The target is the ribonuclease VapC from Actinomycetes.

Target sequence: MSRWYLDTSAALKLLVEEAESTALAQAIDDESPRLAASWLLETELRRASNRDPELTQHKVSEFLDGISLYEVPASLFREAGLLPGPNLRSLDALHLATAVRLGVDALVAYDLRLQSAARAVGVHVIAPA

Starting binder sequence: MITVEEFARRQFGIEDPEEFKKYTEEQQEFIKEVAERMLINIDYDVDYALGKITEEEYDEYYAETEEEDEKLFKEFAEKFDEWKEEVKNQ

Predicted complex (target, then binder):
């Protein structure tokens, strides 16, 4: 069974209707992958819930129940600091480092900078649209 | 809503609140500074993803901040494992 890592943008598309949301949901249905993310994603989504009244804490909790969440230990910060690119933003580096450590089959990401960094370290990127 | 200290403990693997107290005041302040920068960046990432700020505003924020954040996070990555190991051996 494939393992796909979800970054923040991908998770939000599944929770909040956007142009790419249908394509992403269909790709997940078609492949039936195991969804993975880091604990960082939970913080991101719960703070998003505080900023968007249509995104409730209940919806966030139900969404996260379907995802395997992984810790961000101190060793991961070192690995993130070794990732290529002065263009890679700090939190994207932690997401990518988690994906690398997990050996995921794909990273689901829509941010071009994250996509470029992932490809540079050999992580397969998908962005269904 | 979690505090900066609670966020730091969860994200950096400081599972026991009593462990956090064993870091020096300077170490605790640095750890919280890193966590605070992460939370501020999270809020900008979320606002962009939700369409509350434009791509230009989002890119400008990072253009103003990412060089200093990179230095801070690199310093954290270089130092934190040694601090954590020392605290665990107390």
């Amino acid at each position: 069974m494939s393992r796909w890592y979800l970054d923040t943008s991908a998770a939000l598309k599944l929770l909040v209707e956007e142009a790419e949301s249908t394509a992403l949901a269909q790709a997940i249905d078609d492949e039936s992958p195991r969804l993975a993310a880091s604990w960082l994603l939970e913080t991101e989504l719960r703070r998003a819930s505080n900023r968007d009244p249509e995104l409730t804490q209940h919806k966030v909790s139900e969404f996260l129940d379907g995802i395997s969440l992984y810790e961000v230990p101190a060793s991961l910060f070192r690995e993130a600091g070794l990732l290529p690119g002065p263009n890679l933003r700090s939190l994207d580096a932690l997401h990518l480092a988690t994906a690398v450590r997990l050996g995921v089959d794909a990273l689901v990401a829509y941010d071009l900078r994250l996509q470029s960094a992932a490809r540079a370290v050999g992580v397969h990127v998908i962005a269904p649209a | 809503m979690i505090t900066v200290e609670e966020f730091a403990r969860r994200q950096f693997g400081i599972e026991d609140p009593e462990e956090f107290k064993k870091y020096t005041e300077e170490q605790q302040e640095f750890i919280k500074e890193v966590a605070e920068r992460m939370l501020i960046n999270i809020d900008y990432d979320v606002d962009y993803a939700l369409g509350k700020i434009t791509e230009e505003e989002y890119d400008e924020y990072y253009a103003e901040t990412e060089e200093e954040d990179e230095k801070l996070f690199k310093e954290f990555a270089e130092k934190f494992d040694e601090w954590k190991e020392e605290v665990k051996n107390q």

Every structure and binding outcome here is a computed prediction, with no experimental measurement behind it.

Step 1. What does the mutation p.Leu39Trp, in helix 3, do to the starting binder?

Result: Computed binding goes down. Binder Leu39 rests against target Arg47; tryptophan keeps that contact and adds target Thr43, so the contacts alone do not explain the drop. The starting design remains the template, the best design so far, on which the next step builds.

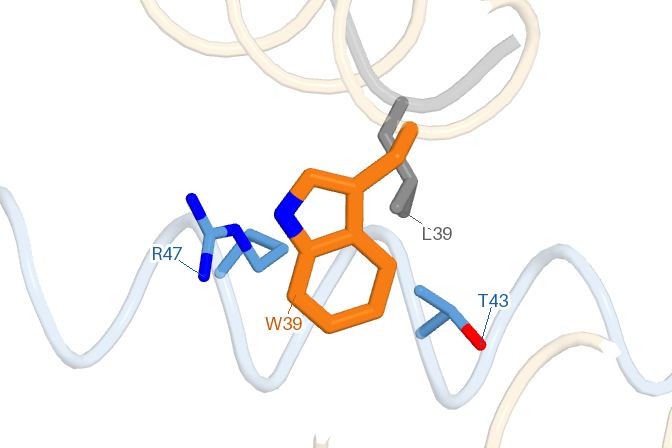
Close-up of p.Leu39Trp, with the old side chain gray, the new one orange, and target Thr43 and Arg47 blue. Each close-up shows one of several predicted models, with close polar atoms joined by dashes; the description keeps to bonds found in a majority of the models.

Step 2. How does p.Met38Trp/p.Leu50Tyr fare in helix 3?

Result: The pair is expected to reduce affinity. Binder Trp38 keeps target Phe77 and Leu91 and adds Ala80, Ser90 and Leu94. Binder Tyr50 hydrogen-bonds to target Asp52 but trades Ala48 and Arg51 for Leu12 and Val16. Binder Asp47 and Lys52 also stop packing against target Arg51, which may outweigh the gains.

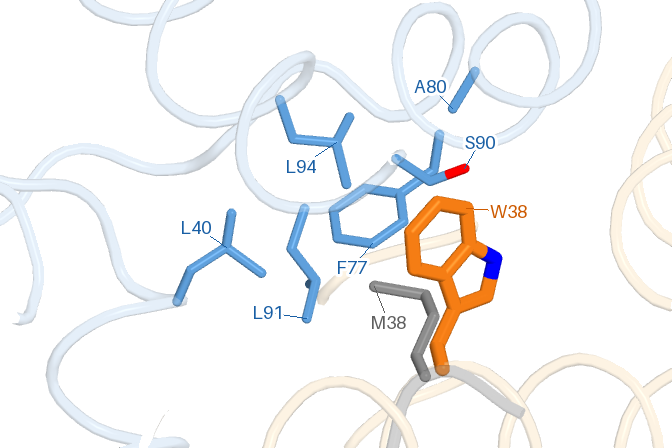
Mutation p.Met38Trp with target Phe77, Ala80, Ser90, Leu91 and Leu94.

Step 3. What follows from p.Gln11Arg/p.Phe80Arg, in helices 1 and 4?

Result: Computed binding goes down sharply. Binder Gln11 grazes target Trp39, Leu40, Thr43 and Val72, while binder Phe80 covers target Ala74. Charged side chains may suit these largely nonpolar spots poorly, but the mutant cannot be placed reliably, so its contacts are unknown.

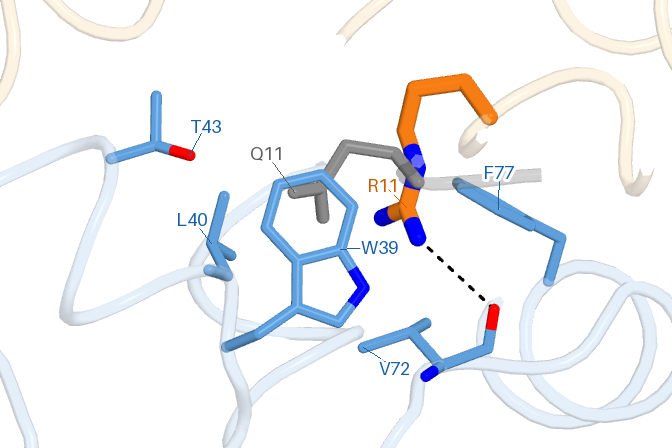
Mutation p.Gln11Arg with target Trp39, Leu40, Thr43 and Val72.

Step 4. What happens with p.Ala77Gly in helix 4?

Result: This mutation is expected to enhance affinity, and it joins the template. Binder Ala77 presses against target Phe77 and Arg78, whereas glycine only skims them. Removing the methyl group may let the helix settle more comfortably.

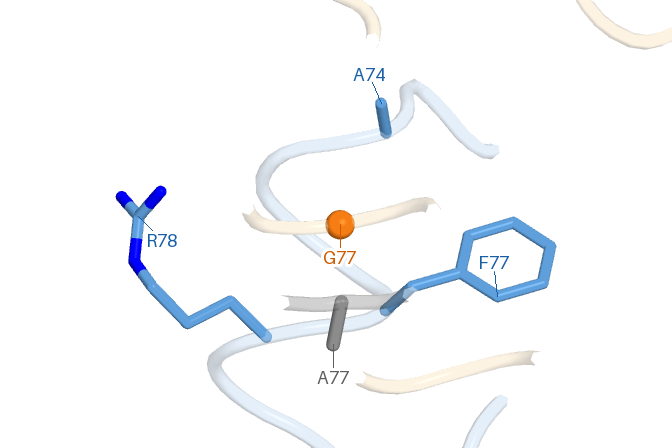
Mutation p.Ala77Gly with target Ala74, Phe77 and Arg78.

Step 5. How does the template respond to p.Arg10Asp/p.Leu39Asn, in helices 1 and 3?

Result: Computed binding goes down. Binder position 10 loses its salt bridge to target Glu42, and binder Phe7 leaves target Thr43. New hydrogen bonds from binder Asn39 to target Arg47 apparently do not compensate, though either mutation could be responsible.

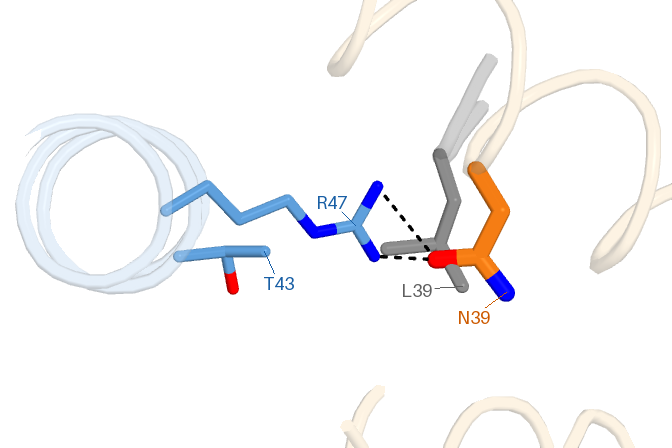
Mutation p.Leu39Asn with target Thr43 and Arg47.

Step 6. What comes of p.Gly13Gln/p.Ala49Leu, in a loop and helix 3?

Result: Computed binding goes up, and both mutations enter the template. Binder Gln13 gains a contact with target Glu71. Binder Leu49 lies against target Thr8, Ser9 and Leu12, a patch alanine scarcely reaches. Burying that surface plausibly helps, but this step cannot separate the two effects.

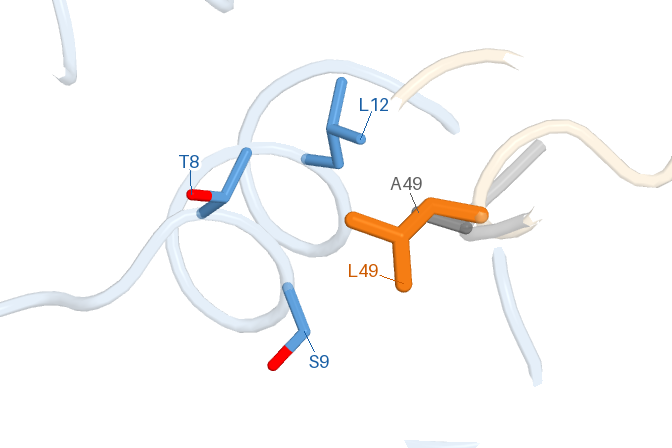
Mutation p.Ala49Leu with target Thr8, Ser9 and Leu12.

Step 7. What is the effect of p.Asp43Glu/p.Lys52Glu, in helix 3 and the following loop?

Result: These mutations are expected to reduce affinity. Binder Glu43 preserves the salt bridges to target Arg47 and Arg51. Binder Glu52, however, loses lysine's packing against target Arg51 and its hydrogen bond to that residue's backbone, a possible source of the decline.

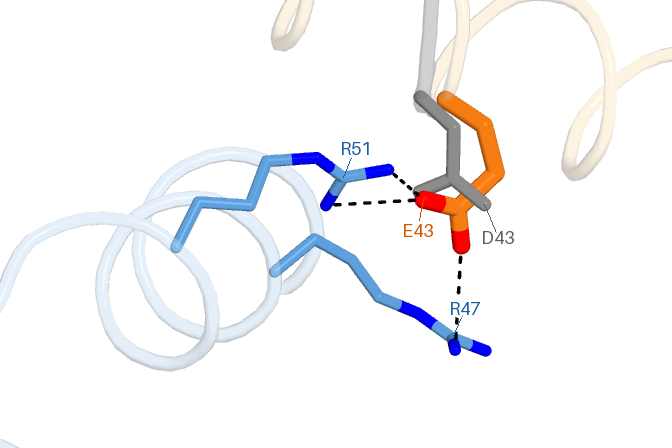
Mutation p.Asp43Glu with target Arg47 and Arg51.

Step 8. How does p.Tyr58Glu/p.Gly77Leu play out in helix 4?

Result: Computed binding goes down. Binder Glu58 adds a salt bridge to target Arg89, and binder Leu77 meets target Phe77. Meanwhile binder Met38, Ile42 and Phe73 lose contact with target Leu91, Arg47 and Phe77, respectively, suggesting that the local gains disturb the wider fit.

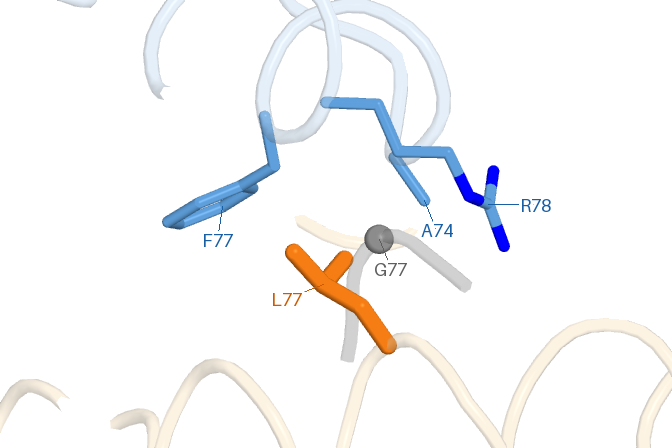
Mutation p.Gly77Leu with target Ala74, Phe77 and Arg78.

Step 9. What does p.Arg10Lys do in helix 1?

Result: Predicted affinity stays about the same, so the template keeps arginine. Lysine is likewise long and positive, and it maintains both the packing against target Trp39 and the salt bridge to target Glu42.

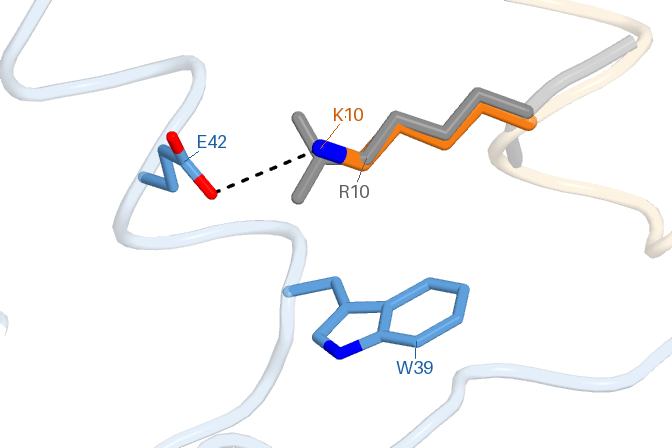
Mutation p.Arg10Lys with target Trp39 and Glu42.

Step 10. What about p.Arg10Glu/p.Gln13Gly/p.Tyr58Asn, across helix 1, a loop and helix 4?

Result: Computed binding is essentially unchanged, and the template stands. Binder Glu10 loses the bridge to target Glu42, binder Gly13 leaves target Glu71, and binder Asn58 only brushes target Arg89. These contacts may be dispensable, although a bridge gained between binder Asp59 and target Arg113 could mask a cost.

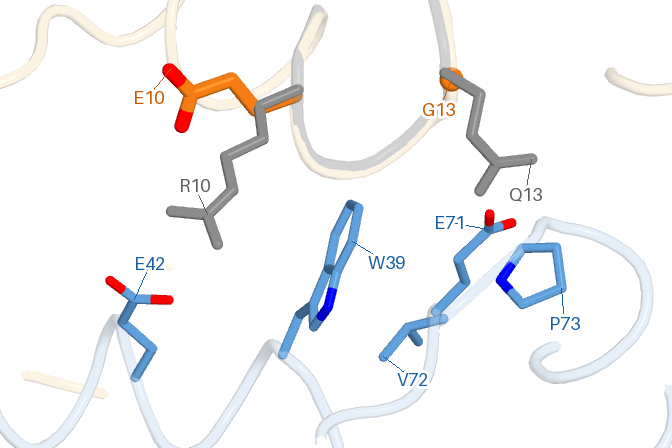
Mutations p.Arg10Glu/p.Gln13Gly with target Trp39, Glu42 and Glu71.

Step 11. Where does p.Asn41Trp/p.Leu50Phe, in helix 3, lead?

Result: It is expected to reduce affinity. Both positions keep their partners, with binder Trp41 adding a hydrogen bond to target Ser90 and binder Phe50 reaching target Leu12. Yet binder Asp43, Asp47 and Lys52 each lose an interaction with target Arg51. As in step 2, aromatic bulk may unsettle that cluster.

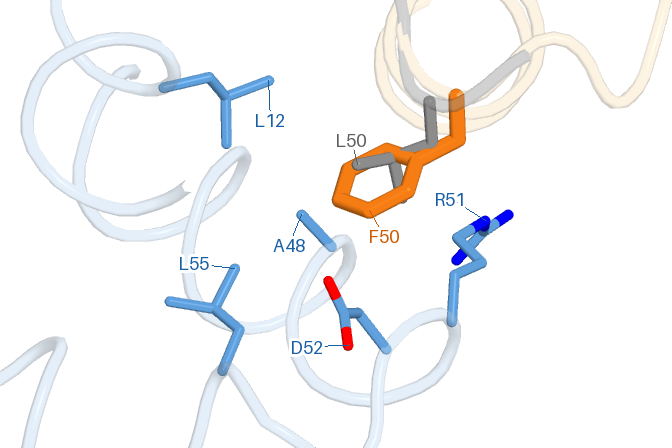
Mutation p.Leu50Phe with target Leu12, Ala48, Arg51 and Asp52.

Step 12. How does p.Gln13Gly/p.Lys32Leu/p.Val34Leu fare, in a loop and helix 3?

Result: The trio is expected to enhance affinity and is carried into the template. Binder Gly13 gives up target Glu71, binder position 32 still has no stable contact, and binder Leu34 just reaches target Phe77. Binder Phe12 leaves that ring, while binder Phe73 gains target Leu91 and Leu94. The benefit may be indirect and cannot be assigned to one mutation.

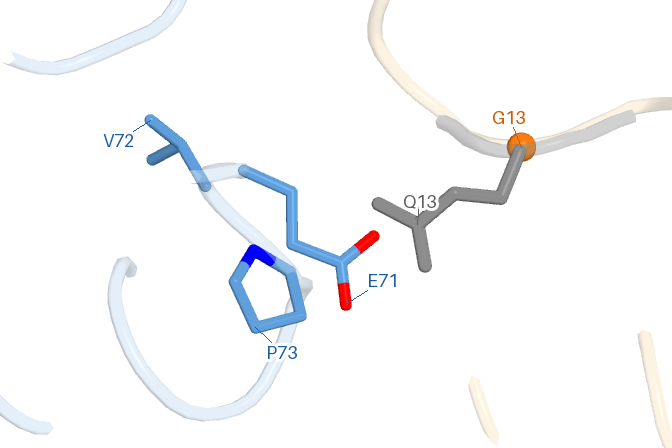
Mutation p.Gln13Gly with target Glu71, Val72 and Pro73.

Step 13. What happens with p.Met1Gly at the binder's amino terminus?

Result: Computed binding holds roughly level, and the mutation is not kept. Methionine only grazes target Arg47 and Asn50, so little seems lost when glycine makes no lasting contact.

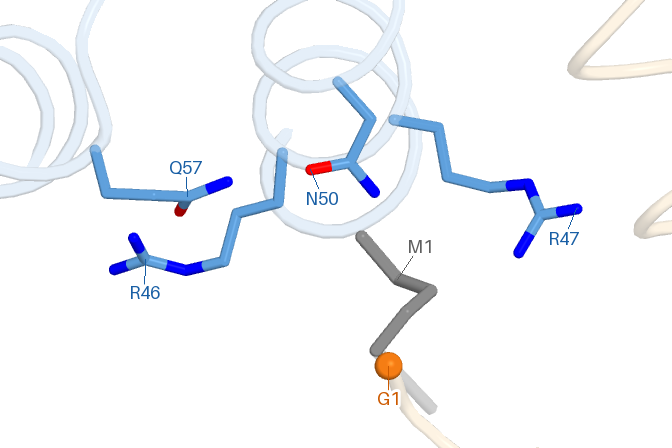
Mutation p.Met1Gly with target Arg47 and Asn50.

Step 14. What follows from p.Phe7Leu/p.Met38Val/p.Phe80Trp, in helices 1, 3 and 4?

Result: Computed binding goes down. Binder Leu7 retains only a light touch on target Thr43, and binder Val38 loses methionine's packing against target Phe77 and Leu91. Binder Trp80 still covers target Ala74, so the two smaller side chains are plausible, though unproven, causes.

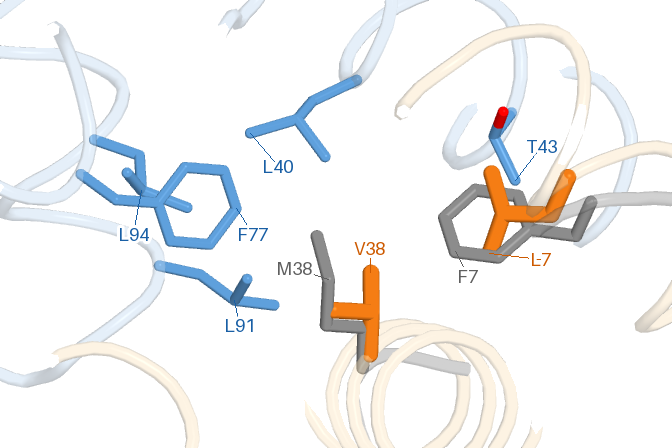
Mutations p.Phe7Leu/p.Met38Val with target Leu40, Thr43, Phe77 and Leu91.

Step 15. What comes of p.Lys21Glu/p.Glu70Gln/p.Phe73Met, in helices 2 and 4?

Result: No clear change in affinity is predicted, and the template stays. Binder position 21 has no stable contact, and position 70 skims target Leu88 and Ser90 either way. Binder Met73 keeps target Phe77, Ser90 and Leu94, though not Leu91, so it may be an adequate hydrophobic substitute.

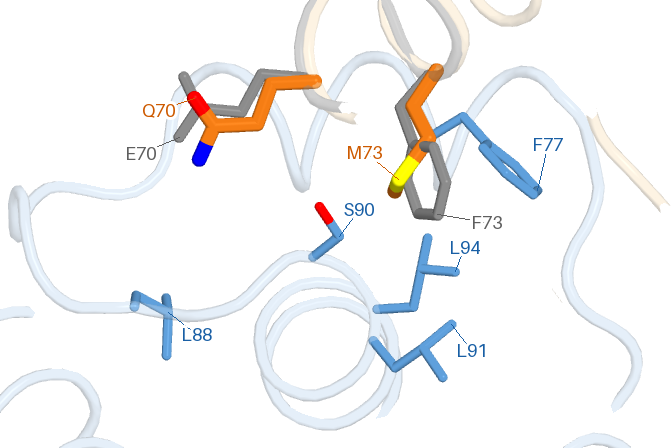
Mutations p.Glu70Gln/p.Phe73Met with target Phe77, Leu88, Ser90, Leu91 and Leu94.

Step 16. How does the template respond to p.Gln11Val in helix 1?

Result: Valine is expected to reduce affinity. In place of glutamine's glancing contacts, it packs against target Val72 and forms a backbone-to-backbone hydrogen bond with it. Possible costs lie elsewhere: binder Glu15 approaches the similarly charged target Glu71, and binder Phe73 loses target Leu91.

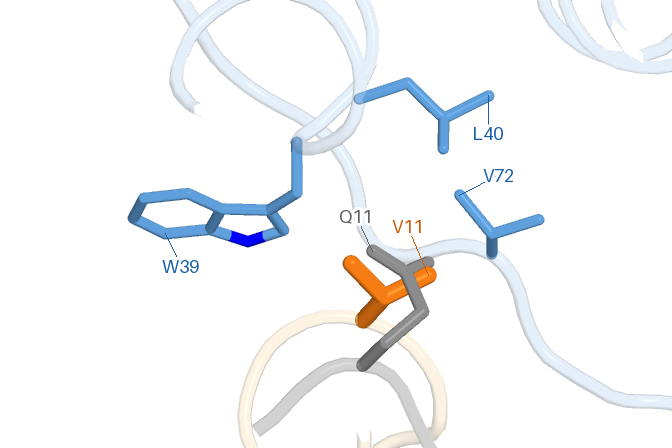
Mutation p.Gln11Val with target Trp39, Leu40 and Val72.

Step 17. What is the effect of p.Leu39His/p.Asp47Arg/p.Glu66Asp, in helices 3 and 4?

Result: Computed binding goes down. Binder His39 adds a hydrogen bond to target Arg47, and binder position 66 remains peripheral. Binder Arg47 replaces a salt bridge to target Arg51 with a meeting of positive charges, making repulsion a likely contributor.

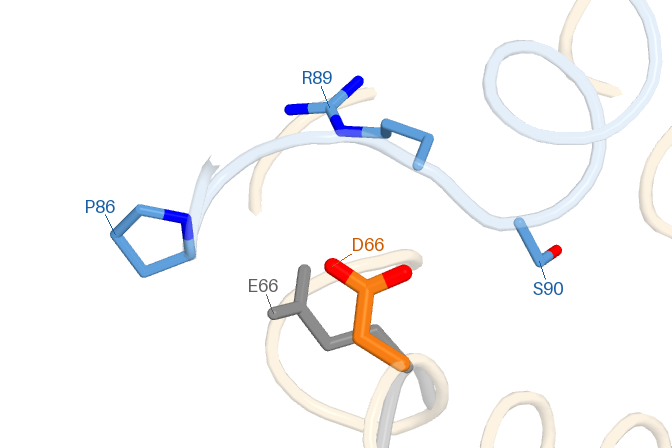
Mutation p.Glu66Asp with target Pro86, Arg89 and Ser90.

Step 18. What does p.Gly77Leu do on its own in helix 4?

Result: It is expected to reduce affinity. Leucine lies against target Phe77 and Arg78, where glycine makes a backbone hydrogen bond to Arg78. Farther away, binder Arg10, Val46 and Leu50 lose contact with target Glu42, Glu44 and Arg51, respectively. Together with steps 4 and 8, this suggests that a side chain here shifts how the binder sits.

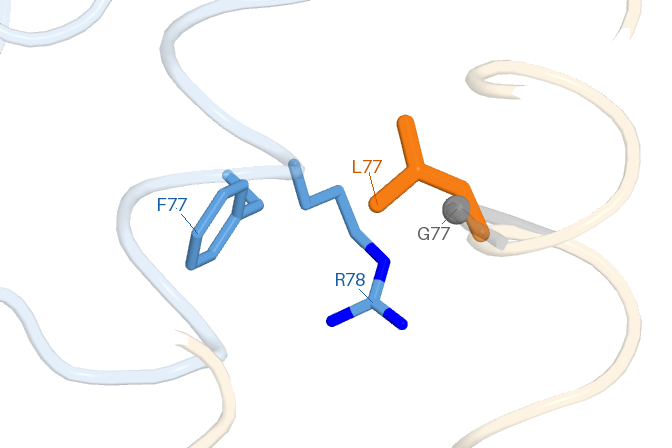
Mutation p.Gly77Leu with target Phe77 and Arg78, the old binder superimposed on the new pose.

Step 19. How does p.Leu34Phe/p.Leu49Ala play out in helix 3?

Result: Computed binding goes down. Binder Phe34 sits more fully against target Phe77, but binder Ala49 loses target Thr8 and Ser9 and hardly reaches Leu12. Binder Leu50 also slips off target Arg51 and Asp52. Like step 6, this points toward leucine at position 49 without isolating it.

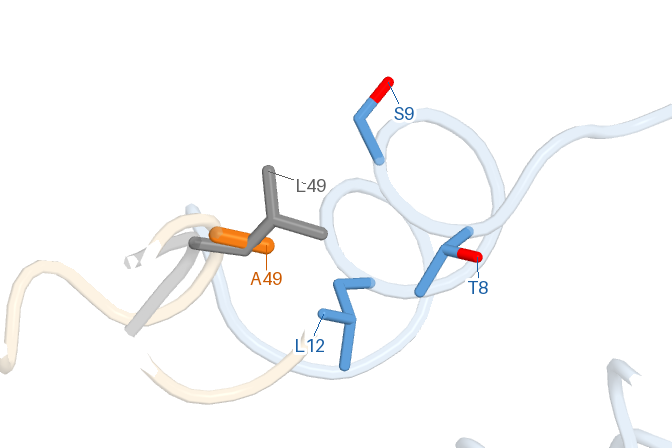
Mutation p.Leu49Ala with target Thr8, Ser9 and Leu12.

The best design overall is the template from step 12. It carries p.Lys32Leu/p.Val34Leu/p.Ala49Leu/p.Ala77Gly, which together are expected to enhance affinity greatly over the start.

Final binder sequence: MITVEEFARRQFGIEDPEEFKKYTEEQQEFILELAERMLINIDYDVDYLLGKITEEEYDEYYAETEEEDEKLFKEFGEKFDEWKEEVKNQ

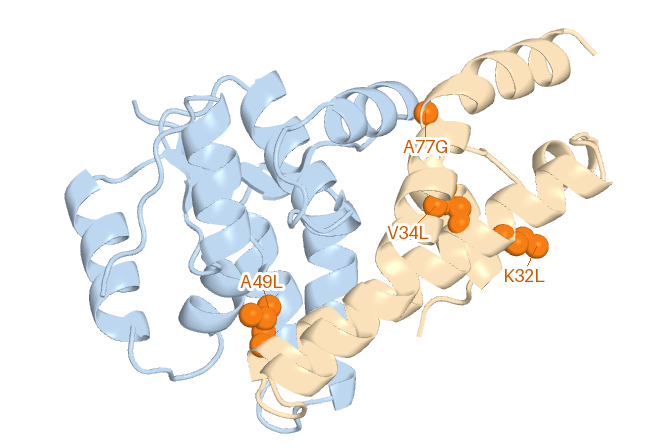
The final complex, with the target pale blue, the binder pale orange, and side chains that differ from the start as orange spheres.

The predictions favor a binder whose helix 3 combines medium-sized hydrophobic side chains with acidic ones. Binder Met38 and Ile42 cover the surface around target Leu91, Val46 and Leu50 meet target Ala48, and Leu49 reaches target Thr8, Ser9 and Leu12. Binder Leu39 and Asp43 engage target Arg47, while binder Asp43, Asp47 and Lys52 surround target Arg51.

In helix 4, they favor glycine at binder position 77, with hydrophobic residues at 73, 76 and 80 over the patch formed by target Ala74, Phe77, Leu91 and Leu94. Binder Asp59 pairs with target Arg89 and Arg113. In helix 1, binder Phe7 rests on target Thr43 and glutamine is preferred to valine at 11, while position 10 appears more tolerant.

They argue against bulk at binder position 77 and tryptophan at 39. Less certainly, since the evidence comes from combined mutations, they also disfavor aromatics at 50, tryptophan or valine at 38, charge reversals at 47 or 52, and the arginine pair at 11 and 80. Extra local contacts often fail to raise computed binding when packing is lost elsewhere.